# Substitutions in a minibinder against a Pedobacter FAD-binding protein

The target is an FAD-binding FR-type domain-containing protein from Pedobacter.

Target sequence: MNMLKKKALQLIERQLGKKGIVLEVRSWNPSTFYEVDLHLPGVDMDKWTSVQHMKTKVAEYVYRDYTPASWDAETQTCTLYIDASHDGDGSKWVAQLRKGDQICYLGIGGTNAKPVDGKQILCLGDSSCVGHFLALEQLVGKGNVAGALVIKEENHRAEFTSYFDTLLEAIPPKLSNNIDNLHNWLKEQQWGSNAIYIAGNVPMVVGLKQKIRSLPDFDAAVKVQGFWW

Starting minibinder: MLEESVRRLAEAGEAAGFNVSQAADGPYRYVYNVAEPMRIEFRVSEDRGIIHVKMTLWVGDESFSPRISDDGIVERLQRLIAELRQLV

Predicted complex (target, then binder):
Amino acid sequence: MNMLKKKALQLIERQLGKKGIVLEVRSWNPSTFYEVDLHLPGVDMDKWTSVQHMKTKVAEYVYRDYTPASWDAETQTCTLYIDASHDGDGSKWVAQLRKGDQICYLGIGGTNAKPVDGKQILCLGDSSCVGHFLALEQLVGKGNVAGALVIKEENHRAEFTSYFDTLLEAIPPKLSNNIDNLHNWLKEQQWGSNAIYIAGNVPMVVGLKQKIRSLPDFDAAVKVQGFWW
Amino acid sequence: MLEESVRRLAEAGEAAGFNVSQAADGPYRYVYNVAEPMRIEFRVSEDRGIIHVKMTLWVGDESFSPRISDDGIVERLQRLIAELRQLV
């Protein structure tokens, strides 16, 4: 990394950096998926009209965007749902977090994921999207978000199903690829005039968008969000 | 509120010694602060009385965008602009 950029990031952190407090850390079994409960002092969550991303420091000069979900504006608390199945700075960071730790972030900002007037939203993604789709459900209202999330671990699918009261389904991966898996799931739904949100692995997101747009009688708005390569 | 925020960011850039320019595109106002190899873009908008600022910093070809949605952010950005200028 360029030394000028490193110095600029240090100044950005000093002027714009904010602290959150870890209230609890829970892992699923196997420990490749985490829930991190945060207190975010001074954040006015009532202003959130779209799904938000929090630019979180996970290592020196390394930031990752995570989605605050399951928030309570009165207590200024939320939960990050973090897929730690890939070897990376975010996975190493979350595995070391403990109750009482402070975290550093460079703000919280909106995304293109937001309520669509009067429509049910169909979400398609992978385990990196759990928080993103749950946050969307909180904005739209229970019963108005459905979809499928490819979740690799059988125990994680069971945990998801028992833990959340949602129309989001945890489905197993397919041998060939998750594009066909999610596409086949969608074809079995009554997706007519719904809005479709696709998020997760960038190649999967791009491929799935292309397949969906080639469906007969396709007339739904499709929005996409890439999280990882 | 939008015009004042844009003016304050532009004035801070000028006072710090950046080459400053502005643009508009739909609901968005842009302020550019340039002192090569550093370039700073502020995209400013207003939604229901709330000012939103998106900052993108370039150093040559490398970029970084913090998320900015906080009250009082313009004041902190004014200080940041002055500090960043000292690096170049």

Nothing here has been tested at the bench: the structures and all effects on binding are a model's predictions.

## F64I/L77W

With F64I/L77W, predicted binding is much weaker. The binder's Phe64, on strand 5, lies against the target's helical Leu9 and Ile12 and its strand residues Lys55, Tyr63 and Leu106. Isoleucine touches only the helix, at Lys5, Ala8, Leu9 and Ile12. On binder helix 2, Leu77 meets target Leu16, whereas Trp77 finds no lasting partner. The salt bridge from binder Asp70 to target Lys18 also goes. Either substitution could be responsible, and the starting design remains the parent.

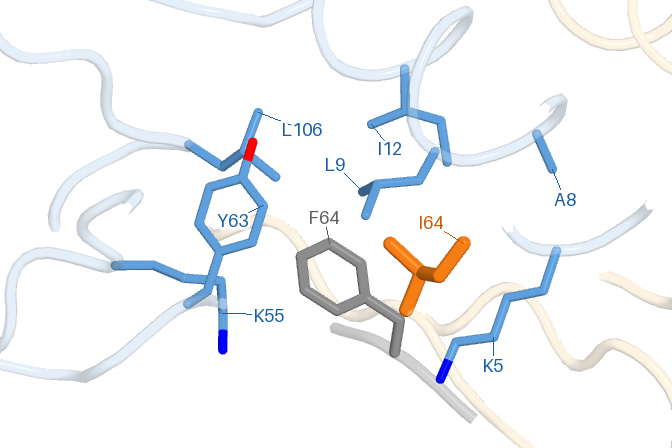
F64I, with the old side chain in gray, the new one in orange and target residues in blue, including Leu9, Ile12, Lys55, Tyr63 and Leu106. Only one of the repeated predictions is pictured each time, with dashes for its possible hydrogen bonds; the text goes by what most predictions agree on, which may be fewer bonds.

## F64L

F64L is computed to be unfavorable and is not kept. Leucine preserves the contacts with target Leu9, Ile12 and Tyr63 but no longer reaches Lys55 or Leu106. The rest of the strand adjusts: binder Ser63 loses its backbone hydrogen bond to target Lys5, while binder Arg67 gains one to target Ile108. The cost may come from how the branched side chain seats this strand, rather than from the missing ring itself.

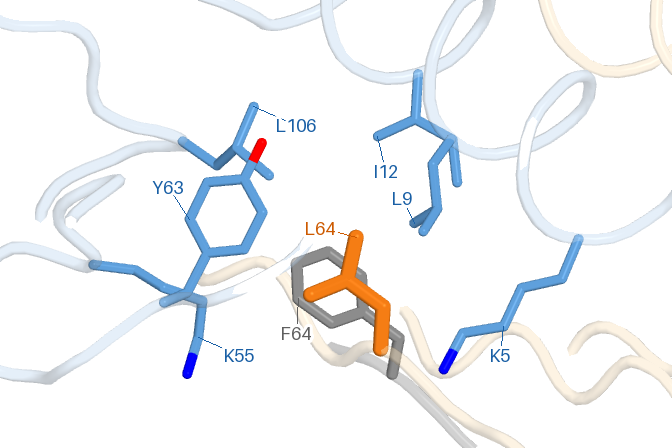
F64L beside target Leu9, Ile12, Lys55, Tyr63 and Leu106.

## R76K

R76K leaves predicted binding about where it was. Arg76, on binder helix 2, only grazes target Gln15 and Leu16, and lysine settles against Leu16. Exchanging one long, positively charged side chain for another at the edge of the interface probably changes too little to matter. The parent keeps its arginine.

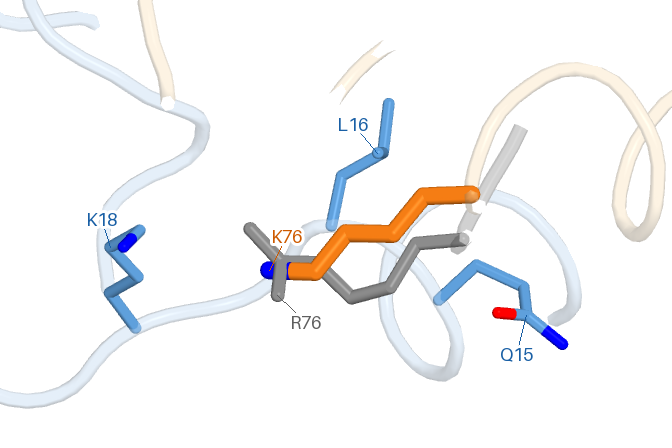
R76K near target Gln15, Leu16 and Lys18.

## E83N/L84D

The E83N/L84D mutant is predicted to be severely damaging. In the parent, binder Glu83 rests on target Leu11 and Gln15, hydrogen-bonds to Gln15 and forms a salt bridge with Arg14, while binder Leu84 covers target Ala8 and Leu11. The mutant cannot be placed reliably on the target, so its contacts are unknown. A carboxylate pressed against that nonpolar surface would be costly to strip of water, which makes Asp84 a suspect, though it is not tested alone. Both substitutions are dropped.

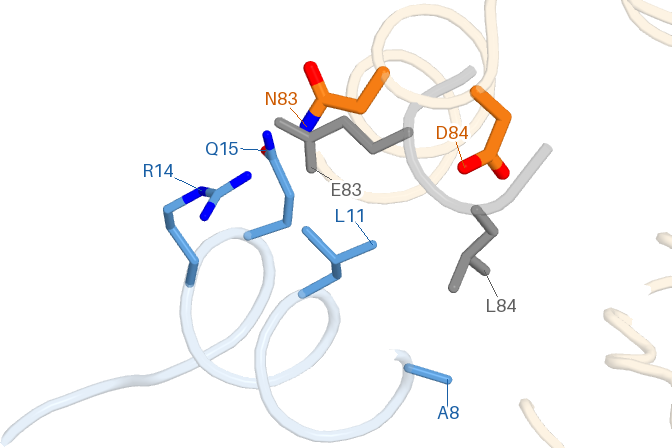
E83N/L84D laid onto the parent's pose, with target Ala8, Leu11, Arg14 and Gln15.

## P66R

Predicted affinity falls sharply with P66R. Pro66, on binder strand 5, sits on a hydrophobic patch formed by target Ile12, Leu16 and Leu106. Arginine leaves Ile12 and Leu16, lies along Lys55 and Leu106, and hydrogen-bonds to the Leu106 backbone. The binder's neighboring Arg67 also comes away from target His53 and Lys55. The likely problem is that nonpolar packing is traded for a positive charge beside a lysine, so Pro66 stays.

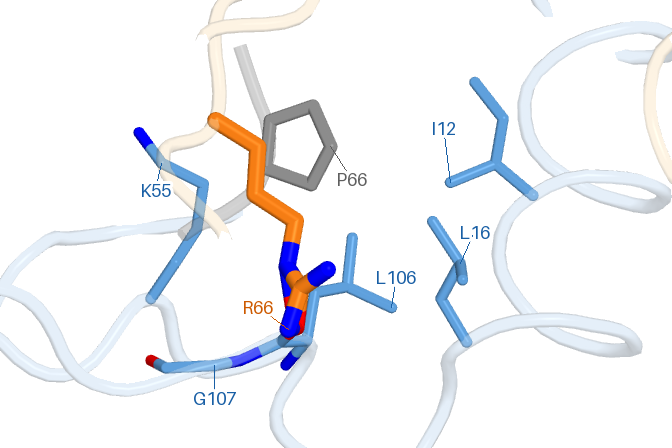
P66R among target Ile12, Leu16, Lys55, Leu106 and Gly107.

## L80M

L80M is predicted to be tolerated, with no clear gain. Leu80 projects from binder helix 2 onto target Leu11, Ile12, Gln15 and Leu16. Methionine gives up Leu11 but holds the others, presumably because a flexible, nonpolar chain of similar volume can fill much the same space. The parent is unchanged.

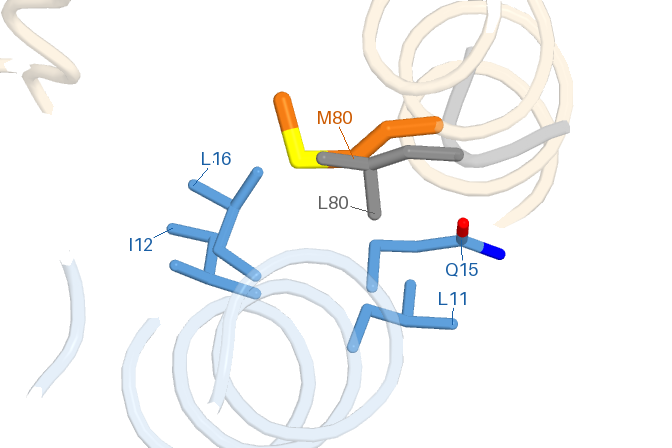
L80M against target Leu11, Ile12, Gln15 and Leu16.

## E62D/R76Y

E62D/R76Y is expected to hurt badly. The parent's Glu62, on strand 5, lies along target Lys5 and forms a salt bridge with it, while its Arg76 is peripheral. Aspartate keeps the charge with a shorter reach, and tyrosine replaces a flexible cation with a rigid ring. Either could upset the fit, but with no dependable model of the complex the cause stays open. Neither is carried forward.

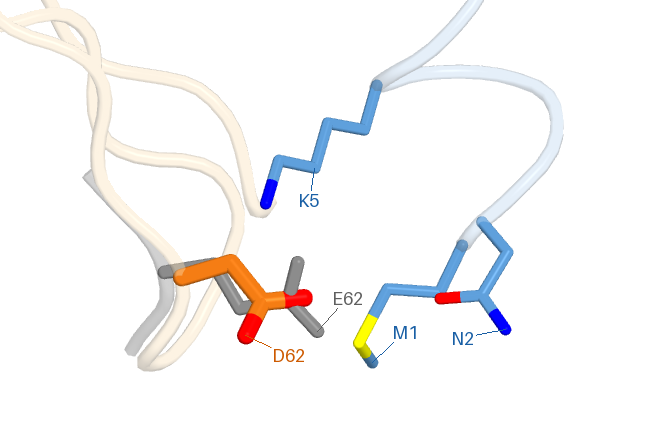
E62D beside target Met1, Asn2 and Lys5.

## M38I/P66F

For M38I/P66F, predicted binding is stronger. Phe66 keeps proline's contacts with target Ile12, Leu16 and Leu106 and extends to Lys55. A broad, uncharged ring should suit both the hydrophobic patch and the lysine's aliphatic stem. On binder strand 3, Met38 only brushes target Leu4 and Ala8, whereas Ile38 makes firm contact with Leu4, and nearby binder Leu57 now meets Ala8. The gain cannot be assigned to either substitution alone. Both go forward in the new parent.

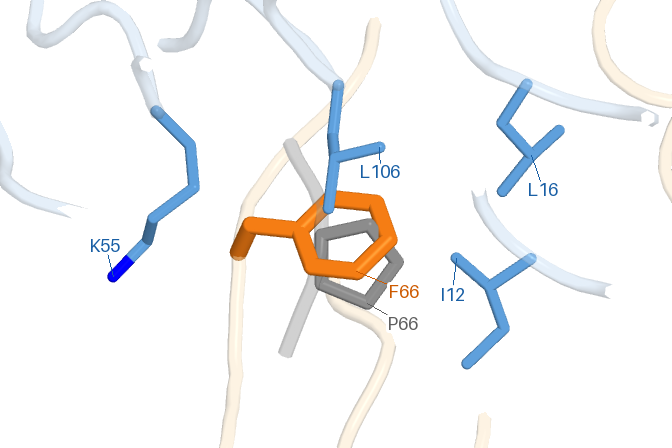
P66F with target Ile12, Leu16, Lys55 and Leu106.

## L80W

L80W is computed to be strongly unfavorable. Tryptophan still touches target Leu11, Ile12 and Gln15 but loses Leu16. Along the same binder helix, Leu77 also leaves Leu16, and Arg79 loses a hydrogen bond to Gln15. Since methionine was accommodated here, the inference is that a large, rigid ring shifts the helix out of its preferred position. Leu80 is retained.

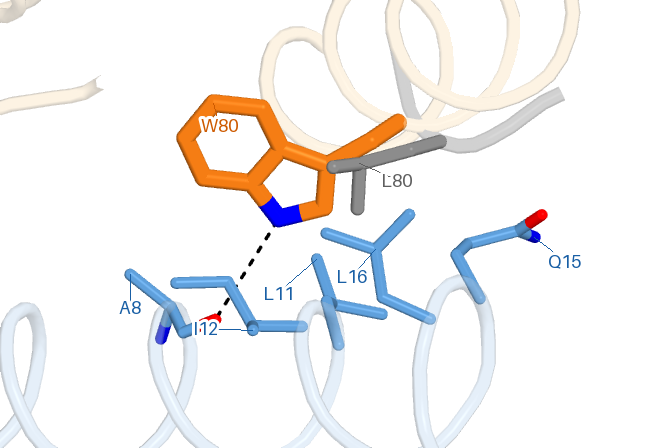
L80W with target Ala8, Leu11, Ile12, Gln15 and Leu16.

## F64A

F64A makes little difference to predicted affinity. The parent's Phe64 contacts target Leu9, Lys55, Tyr63 and Leu106, while alanine scarcely reaches Leu9. The contacts do not explain why this is tolerated when leucine was not. The parent has changed since then, and its Phe66, which also covers Lys55 and Leu106, may make the ring at 64 dispensable, but that is untested. Phe64 stays.

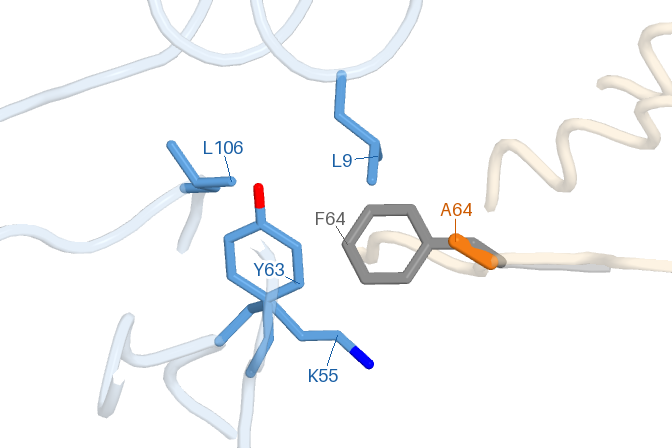
F64A near target Leu9, Lys55, Tyr63 and Leu106.

## I50V/L80H

Predicted binding is far weaker for I50V/L80H. Ile50, on binder strand 4, leans on target Lys47, and the shorter valine only skims Lys47 and Thr49. His80 keeps no stable contact where leucine engaged target Leu11, Ile12, Gln15 and Leu16. A polar ring seems poorly matched to that mostly nonpolar surface, in keeping with a preference for aliphatic chains at 80, although Val50 may share the blame. The mutant is set aside.

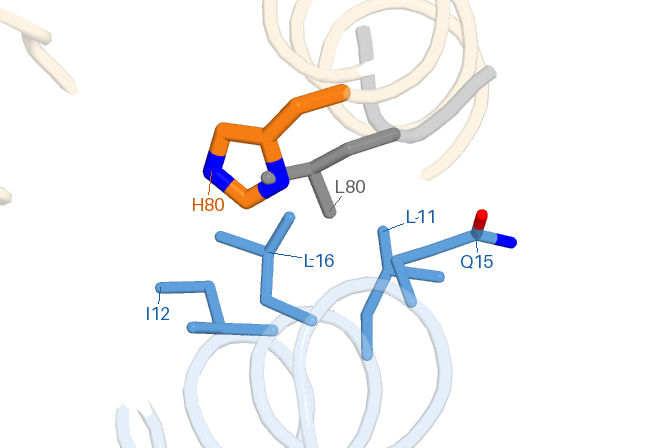
L80H facing target Leu11, Ile12, Gln15 and Leu16.

## E83F/L87V

E83F/L87V is predicted to be very damaging. At binder position 83, phenylalanine rests on target Leu11 and Gln15 but cannot make glutamate's salt bridge to Arg14 or its hydrogen bond to Gln15. Further along helix 2, Val87 touches the same target residues as Leu87, namely Lys7, Ala8 and Leu11. Valine is shorter and less comfortable in a helix, so those contacts could be poorer, but this pair does not separate the effects. The parent stands.

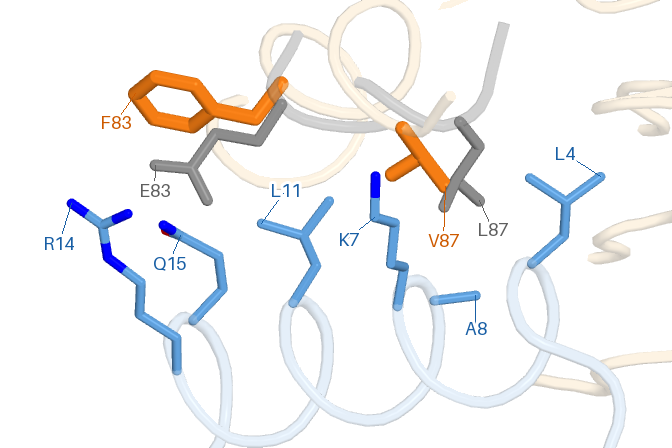
E83F/L87V along target Leu4, Lys7, Ala8, Leu11, Arg14 and Gln15.

## F66W

F66W is computed to be roughly neutral. Like phenylalanine, tryptophan covers target Ile12, Leu16 and Lys55, though it loses Leu106. This part of the target appears to have room for either aromatic ring, with no reward for the extra bulk. Phe66 remains in the parent.

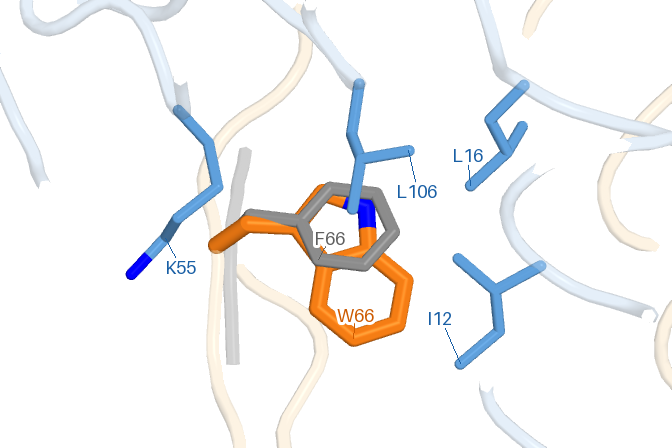
F66W with target Ile12, Leu16, Lys55 and Leu106.

## E83L

Predicted affinity rises with E83L. The binder gives up glutamate's salt bridge to target Arg14 and its hydrogen bond to Gln15, and leucine lies against Leu11 instead. Exposed polar pairs compete with water and often contribute little, so a helix-friendly side chain covering Leu11 may be the better bargain. Elsewhere, binder Pro37 and Val59 regain contact with target Leu4, but they also did so in neutral mutants. E83L joins the parent.

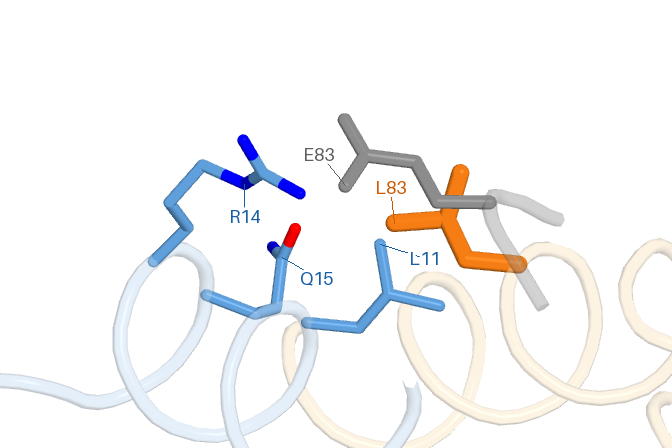
E83L beside target Leu11, Arg14 and Gln15.

## R67S/L83D

R67S/L83D has no appreciable effect on predicted binding. The parent's Arg67, on strand 5, pairs its backbone with target Ile108, touches Gly109 and hydrogen-bonds to the Gly110 backbone. Serine stays on Gly109 and moves the backbone pairing to that residue. Asp83 keeps the contact with target Leu11 while restoring the salt bridge to Arg14 and the hydrogen bond to Gln15. Position 83 thus seems workable with either polar or nonpolar chemistry, unless the substitutions offset each other. Neither is adopted.

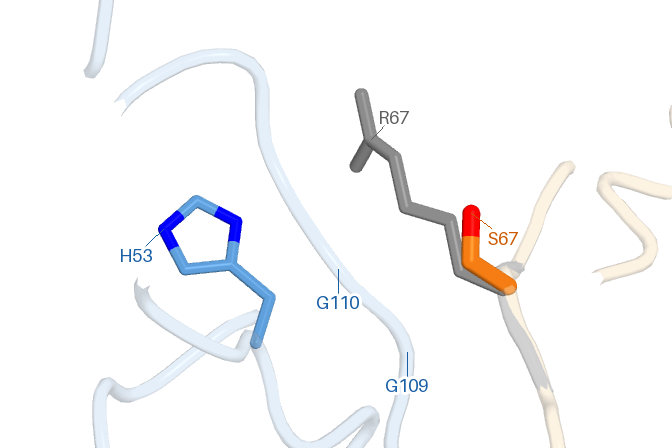
R67S near target His53, Gly109 and Gly110.

## L87V

L87V on its own is expected to hurt severely. In this parent, binder Leu87 spans target Leu4, Lys7, Ala8 and Leu11, while valine reaches only Lys7. A shorter, beta-branched side chain probably cannot cover this stretch of the target helix as well. That could also account for the E83F/L87V result, leaving the effect of Phe83 unresolved. Leu87 is kept.

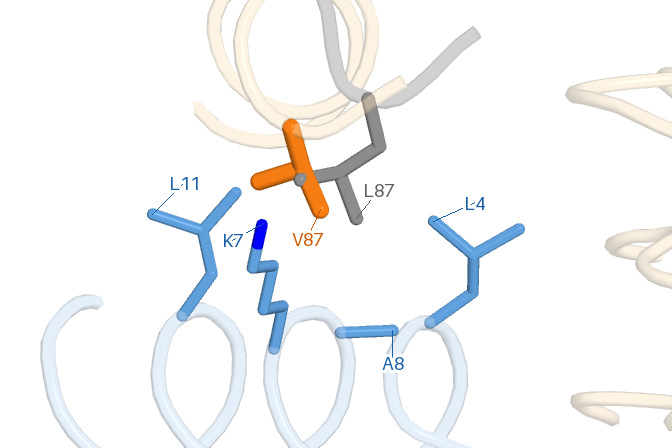
L87V against target Leu4, Lys7, Ala8 and Leu11.

## The resulting design and what the target favors

The best design overall carries M38I/P66F/E83L. Its predicted binding is much stronger than that of the starting design, and its interface is modelled with confidence.

Final minibinder: MLEESVRRLAEAGEAAGFNVSQAADGPYRYVYNVAEPIRIEFRVSEDRGIIHVKMTLWVGDESFSFRISDDGIVERLQRLIALLRQLV

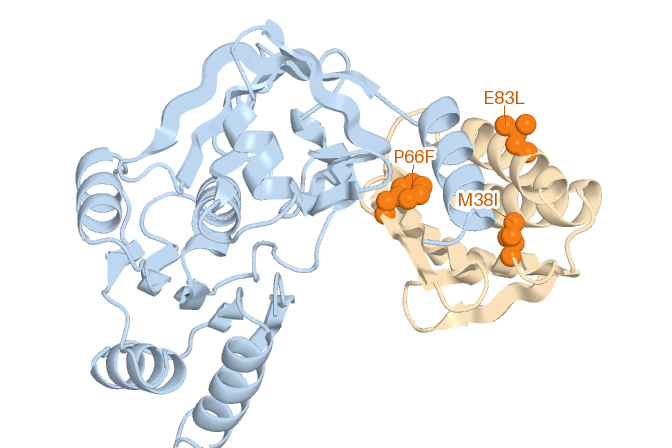
The final complex, with the target in pale blue, the binder in pale orange and the side chains changed by M38I/P66F/E83L as orange spheres.

The predictions favor an aliphatic face on binder helix 2, laid against the target helix that bears Leu4, Ala8, Leu11 and Ile12. Binder position 80 takes leucine or methionine, and 87 prefers leucine to valine. Leu84 is best left alone, though the evidence comes only from a double mutant. At 83, leucine is preferred to glutamate even at the price of a salt bridge.

On binder strand 5, the predictions favor phenylalanine or tryptophan at 66, over target Ile12, Leu16 and Lys55. That gain arrived together with Ile38, which makes no firm target contact in the final model. Phenylalanine is a safe choice at 64, although alanine is tolerated alongside Phe66. Binder Arg67 and Ser69 pair with the backbone of target Ile108, and the arginine side chain appears replaceable. Around the edge, binder Glu62, Asp70 and Asp71 meet target Lys5, Lys18 and Lys47, though none of these salt bridges is tested alone.

The predictions argue against arginine at 66, tryptophan at 80, valine at 87 and, at least alongside Pro66, leucine at 64. Less certainly, they also discourage histidine at 80 and aspartate at 84, which would put polar groups on the target's hydrophobic helix face.